Designing a minibinder against the FAD assembly factor SdhE

The target is SdhE from unclassified Gammaproteobacteria.

Target sequence: MEEVSETRSQTELNRLRWRSRRGMAELDVLFVPFFEEAFDALNAEMKEVYARMLDEEDPELWSWFSEQSAPNDPQYRSLVSLMLSRVRPNDS

Starting binder sequence: MISRAEYRRLLREYYRLMRAIRREMLEDARKEYDEETYEKIYREISRMFLWEFIEFNRELKRLQ

Here is the predicted structure of the unmutated complex.
Amino acid sequence: MEEVSETRSQTELNRLRWRSRRGMAELDVLFVPFFEEAFDALNAEMKEVYARMLDEEDPELWSWFSEQSAPNDPQYRSLVSLMLSRVRPNDS
Amino acid sequence: MISRAEYRRLLREYYRLMRAIRREMLEDARKEYDEETYEKIYREISRMFLWEFIEFNRELKRLQ
Repeated sequence: MEEVSETRSQTELNRLRWRSRRGMAELDVLFVPFFEEAFDALNAEMKEVYARMLDEEDPELWSWFSEQSAPNDPQYRSLVSLMLSRVRPNDS
Repeated sequence: MISRAEYRRLLREYYRLMRAIRREMLEDARKEYDEETYEKIYREISRMFLWEFIEFNRELKRLQ
């Protein structure tokens, strides 16, 4: 028996990887390294939240990450905060 | 105080300006550095510009 049965298939991981690249540099610096470096450590619930967030449109995502608006969903708000915390410029 | 329309206009214009500046800096950096160093510069500049945009937006909201 394998598993941690909840291992996402490689097909689904490839889909998430491809969708993490948004084509807008400001979003790419948020999503691409997050998927490469932090996604695997998320609990299952937050992994699902991330996957759902990738289905949102770039203008909406940009509005959230640039703080022009806030998502209504508390899980999106938590994930946005986490992702922003990882890209703050190092001031030392 | 600024209106909602002026807030949106200023934010949009700032975004266009910051993107143009980033493009120029990256074009200059690509001419000067090897690919490995360029990639580090690209990521650093892109993160800085994202954060600068966020800070500008926060300041504009204080004026509303």

All structures and binding effects described here are computed predictions, not measurements.

1. R22Y/K61N is predicted to diminish binding greatly, so the starting design remains the current lead. In the binder's first helix, R22 forms a salt bridge with target E26, and in its second, K61 hydrogen-bonds to the backbone of target E67. Tyrosine has no positive charge and asparagine has less reach than lysine. Either loss could matter, but the variant cannot be placed reliably on the target.

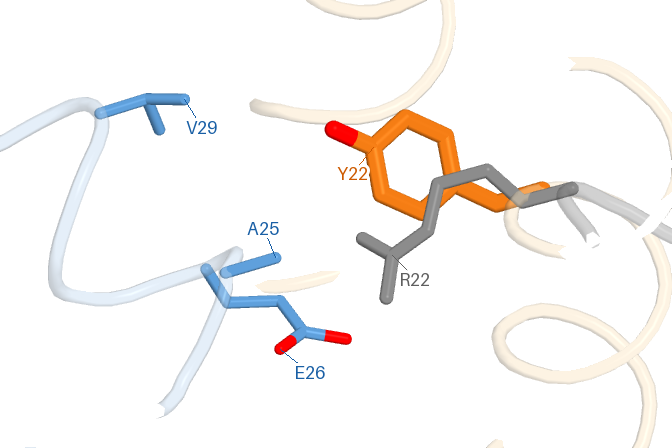
R22Y is overlaid on the earlier pose near target A25, E26 and V29, with the old side chain gray, the new one orange and target residues blue. These views use one predicted model apiece and draw its polar contacts as dashes; a bond that most other predictions lack is treated as absent in the text.

2. R47I is predicted to boost binding and becomes the current lead. The arginine, in the second helix, rests against target V87, while isoleucine touches both V87 and V29. A branched hydrocarbon probably suits these two valines better than a charged side chain does. Binder R43 also gains a contact with target P33.

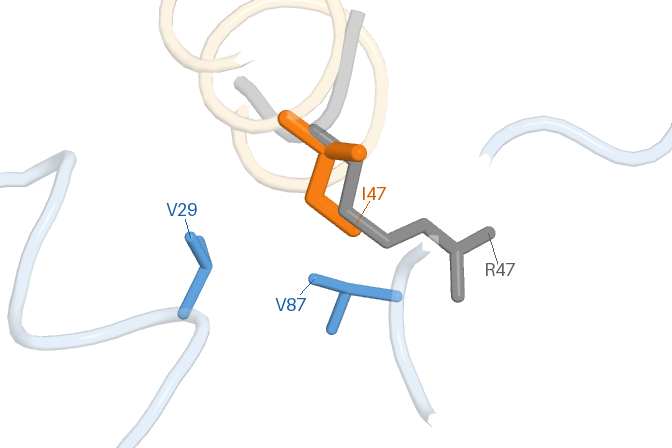
R47I is shown with target V29 and V87.

3. Y42N/L50Q/F53L gives a far poorer predicted binder and is dropped. Along the lead's second helix, Y42 touches target A25, L50 meets target L30 and W62, and F53 lies against target W62, S66 and Q68. Smaller or more polar side chains plausibly erode this greasy face, though with no dependable model of the complex the blame cannot be divided.

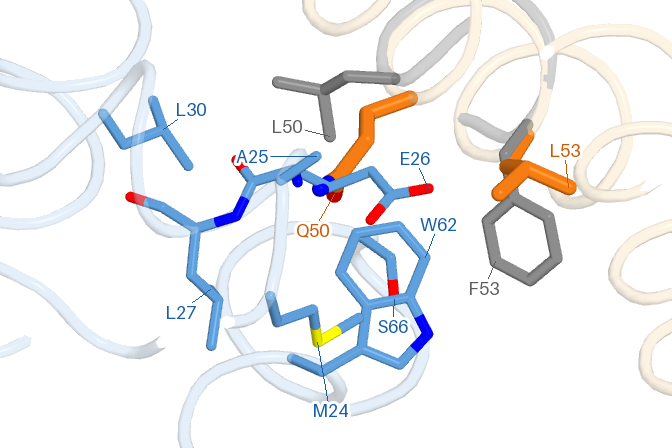
L50Q and F53L are overlaid on the earlier pose, with target residues including L30, W62 and S66.

4. W51F/F53L is predicted to diminish binding sharply, and the current lead stands. Like the tryptophan, binder F51 contacts target L84, R88 and P89, and it also touches V87, but it lacks the ring NH needed to hydrogen-bond to the V87 backbone. Binder L53 keeps target W62 while losing S66 and Q68. Both replacements shrink an interface side chain, and either may be costly.

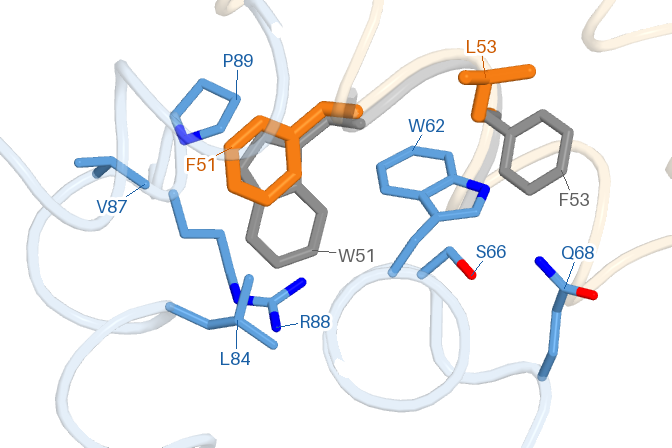
W51F and F53L appear with target W62, S66, Q68, L84, V87, R88 and P89.

5. R4E/E55G makes a better predicted binder, and both replacements are carried forward. Neither binder position 4, in the first helix, nor 55, in the second, touches the target consistently before or after. The contacts do not explain the gain, and glycine would ordinarily be expected to make a helix less stable.

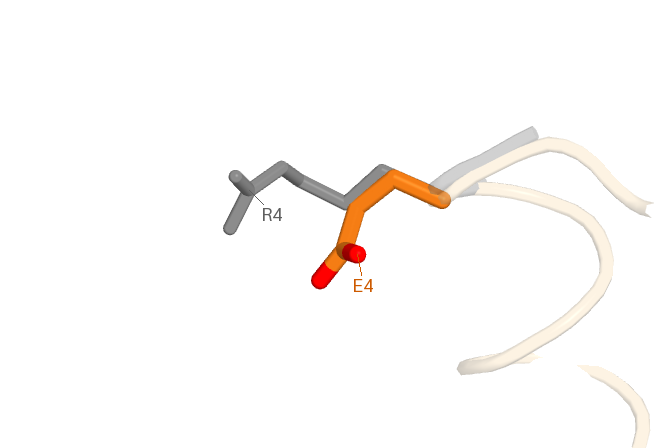
R4E is shown, with no target residue near enough to draw.

6. With F53Y/K61H, the design is a poorer predicted binder and is set aside. Binder Y53 keeps target W62 but exchanges S66 and Q68 for E26. Binder H61 retains the hydrogen bond to the target's E67 backbone and adds one to that of Q68. Nearby, binder N57 trades its E67 backbone bond for a bond to target S66. The added hydroxyl may shift the ring unfavorably, although the histidine could also be responsible.

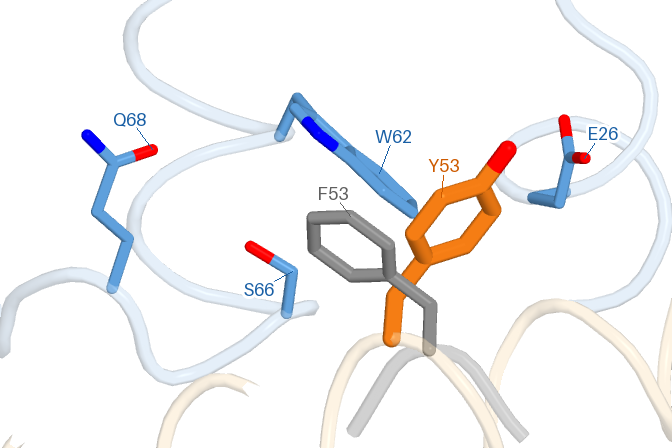
F53Y is drawn beside target E26, W62, S66 and Q68.

7. M1S/S46Q leaves predicted binding about the same, so the current lead is unchanged. The binder's first residue has no lasting target contact in either form. In the second helix, S46 touches target A25 and V29, whereas glutamine touches only V29. Binder K61 gains contact with target Q68, including a backbone hydrogen bond, with no evident net benefit.

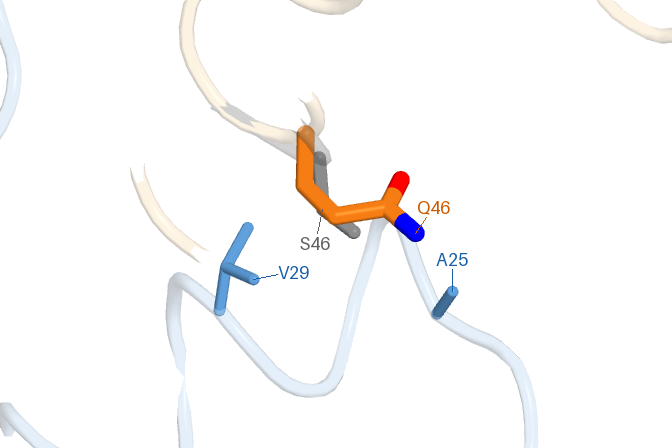
S46Q is shown with target A25 and V29.

8. M1S/Y15L/E36K is predicted to make little difference to binding and is not kept. In the first helix, Y15 lies against target M24 and W62, while the smaller leucine only grazes E26 and W62. Binder R19, one turn along, gains a salt bridge to target E26, which may offset the lost packing. Binder positions 1 and 36 make no regular target contact.

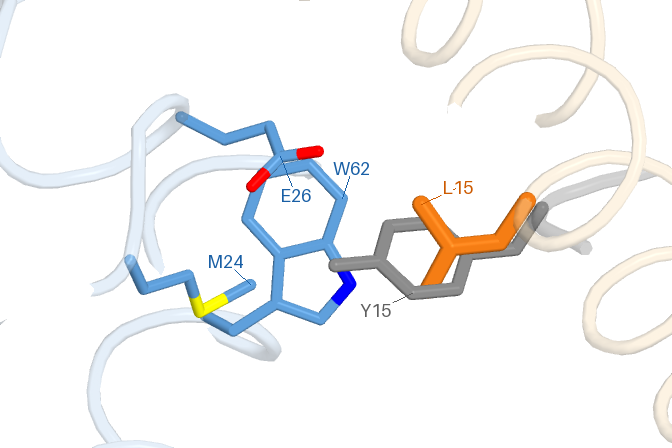
Y15L appears with target M24, E26 and W62.

9. Y15W/I47L is predicted to diminish binding, and neither replacement is retained. Binder W15 touches target M24 and W62, as tyrosine does, and binder L47 touches target V29 and V87, as isoleucine does. Since the partners are unchanged, they offer no explanation. The bulkier ring or the different branching may simply fit less well.

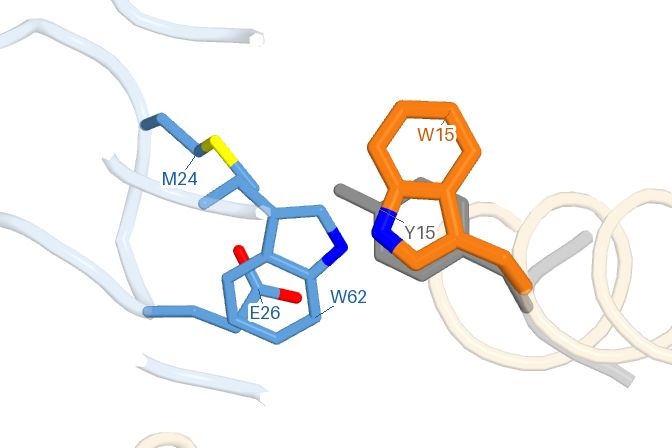
Y15W is drawn with target M24, E26 and W62.

10. L50A/F53Q yields a much poorer predicted binder and is discarded. In the current lead, L50 and F53 both press against target W62, with L50 also reaching target L30. Alanine removes most of one side chain, and glutamine puts a polar amide in place of the other's ring. No trustworthy bound arrangement emerges, consistent with the loss of a hydrophobic anchor.

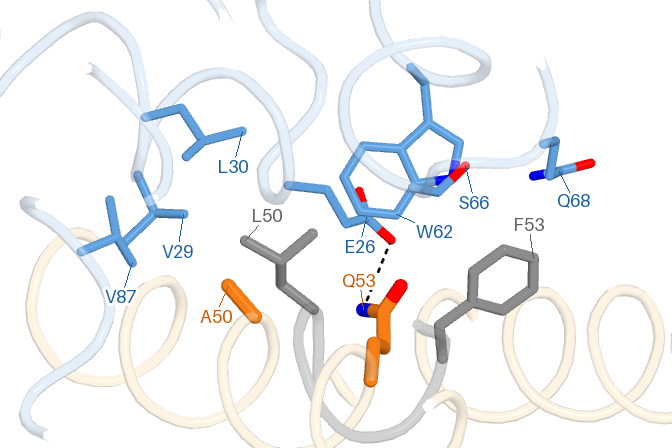
L50A and F53Q are shown with target residues including L30, W62, S66 and Q68.

11. Y15L/E36K/S46Q is predicted to boost binding, and this design becomes the current lead. Binder L15 gives up target M24 and only brushes E26 and W62, binder Q46 keeps target V29 but not A25, and binder K36 has no consistent partner. The binder gains both the R19 salt bridge to target E26 and the K61 hydrogen bond to the target's Q68 backbone. These appear separately in trials 8 and 7, so small benefits may add up, although both of those trials also include M1S.

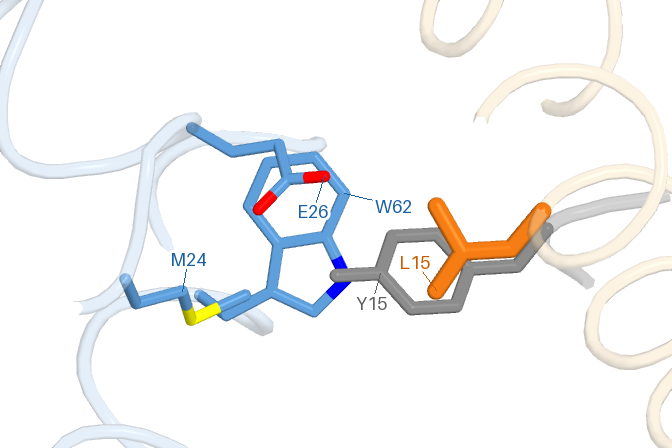
Y15L is shown near target M24, E26 and W62.

12. L15F/K61F produces a poorer predicted binder, leaving the current lead in place. Binder F15 makes fuller contact with target E26 and W62 than leucine does. However, binder F61 has no amino group to hydrogen-bond to the target backbone at E67 and Q68, and it loses regular contact altogether. Binder I47 also loses target V29. The missing polar bonds may outweigh the added packing.

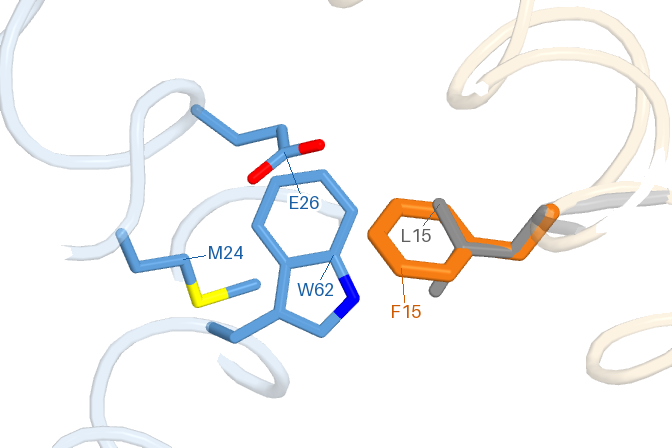
L15F appears beside target M24, E26 and W62.

13. L50V/F53H is predicted to diminish binding severely and is rejected. Both new side chains still touch target W62, but V50 exchanges target L30 for E26, and H53 loses target S66. Despite some new packing elsewhere, the binder also loses the links from its L11, R19 and N57 to target Q68, E26 and E67, respectively. Merely touching W62 seems insufficient, and the size and hydrophobicity of this pair probably matter.

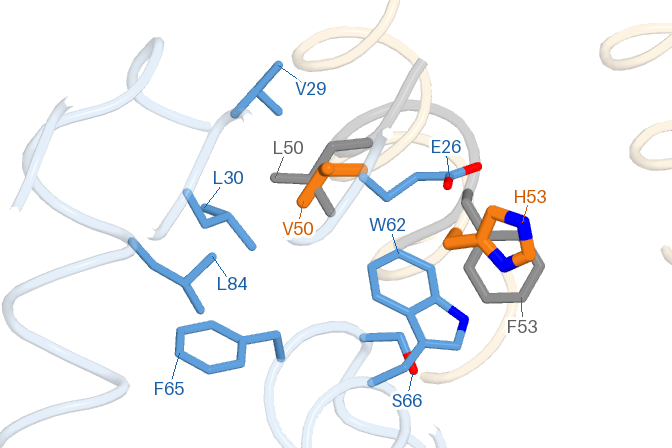
L50V and F53H are drawn with target residues including E26, L30, W62 and S66.

14. M18S/E52K gives a better predicted binder, which takes over as the current lead. Binder position 18, in the first helix, and 52, in the second, have no persistent target contact in either design, and binder I47 loses its contact with target V29. None of this accounts for the gain. An effect on overall charge or helix packing is possible, but neither replacement is tested alone.

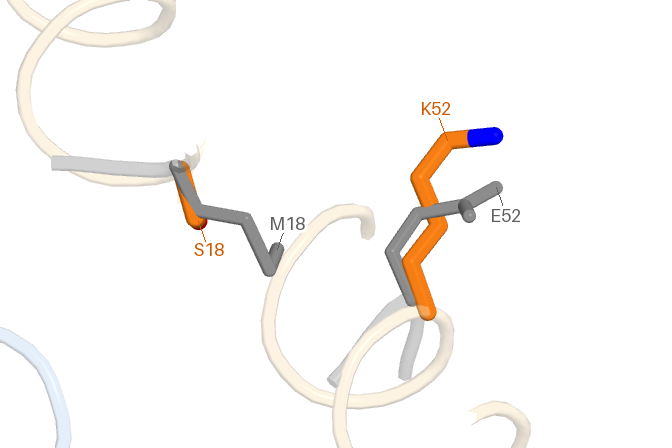
M18S and E52K are shown, with no target residue close enough to include.

15. G55E has essentially no effect on predicted binding, so the current lead keeps its glycine. Neither residue engages the target steadily from this site in the second helix. Because restoring the original glutamate changes so little, R4E may be the more useful replacement in trial 5, though the surrounding sequence now differs.

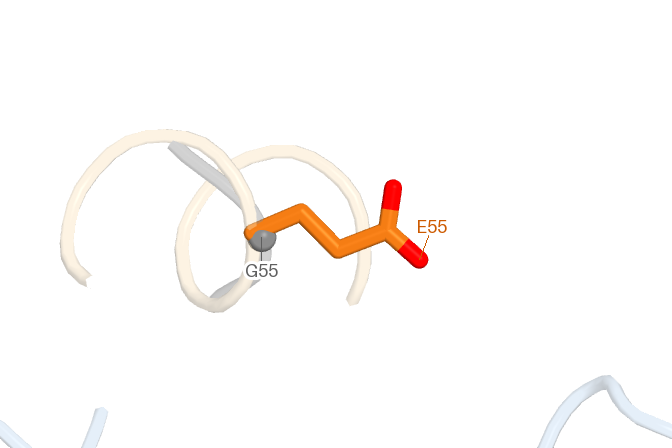
G55E is shown, with no target residue within drawing range.

16. N57Y is predicted to diminish binding greatly and is not adopted. The asparagine, in the second helix, hydrogen-bonds to the backbone of target E67, whereas tyrosine leans on target Q68. Binder F53 gains contact with Q68, but binder L11 loses it, and binder K61 loses its bonds to the E67 and Q68 backbone. This single replacement suggests that a bulky ring disrupts the hydrogen bonding along this target loop.

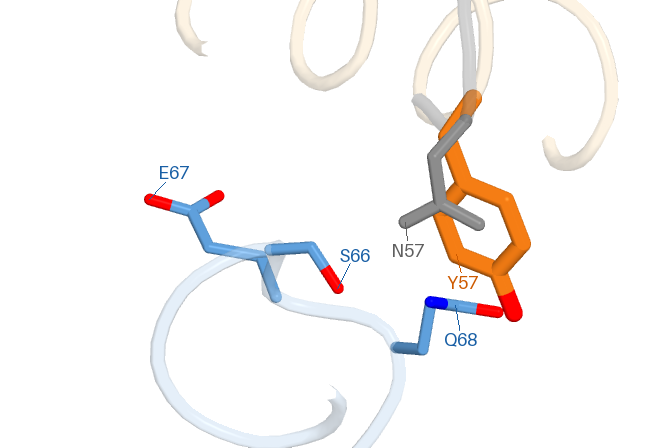
N57Y appears with target S66, E67 and Q68.

The best design overall comes from trial 14 and carries R4E/Y15L/M18S/E36K/S46Q/R47I/E52K/E55G. It is a far better predicted binder than the starting design, and its interface is modelled with confidence.

Final binder sequence: MISEAEYRRLLREYLRLSRAIRREMLEDARKEYDEKTYEKIYREIQIMFLWKFIGFNRELKRLQ

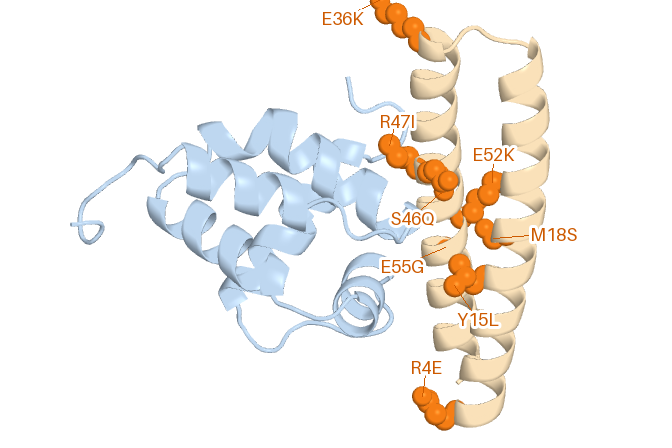
The whole final complex shows the target in pale blue and the binder in pale orange, with side chains that differ from the start as orange spheres.

For this target, the predictions favor a hydrophobic face on the binder's second helix. Binder L50 and F53 cover target W62, and binder W51 lies along target L84 and V87 to P89 while donating a backbone hydrogen bond. At binder position 47, beside target V87, isoleucine is preferred to arginine. Every variant replacing F53 fares worse, although each also changes another interface residue.

Around that face, the predictions favor specific polar partners. Binder R19 and R22 pair with target E26, R43 with target E37, and R58 with target E67. A compact amide at binder position 57 and a long lysine at 61 bond to the backbone of the target's E67–Q68 loop. Leucine suffices at binder position 15, where it does best alongside K36 and Q46. The changes to avoid, by these predictions, are smaller or more polar side chains at binder positions 50 and 53, a bulky ring at 57 and, less certainly, loss of the charge at 22 or of the hydrogen-bond donors at 51 and 61.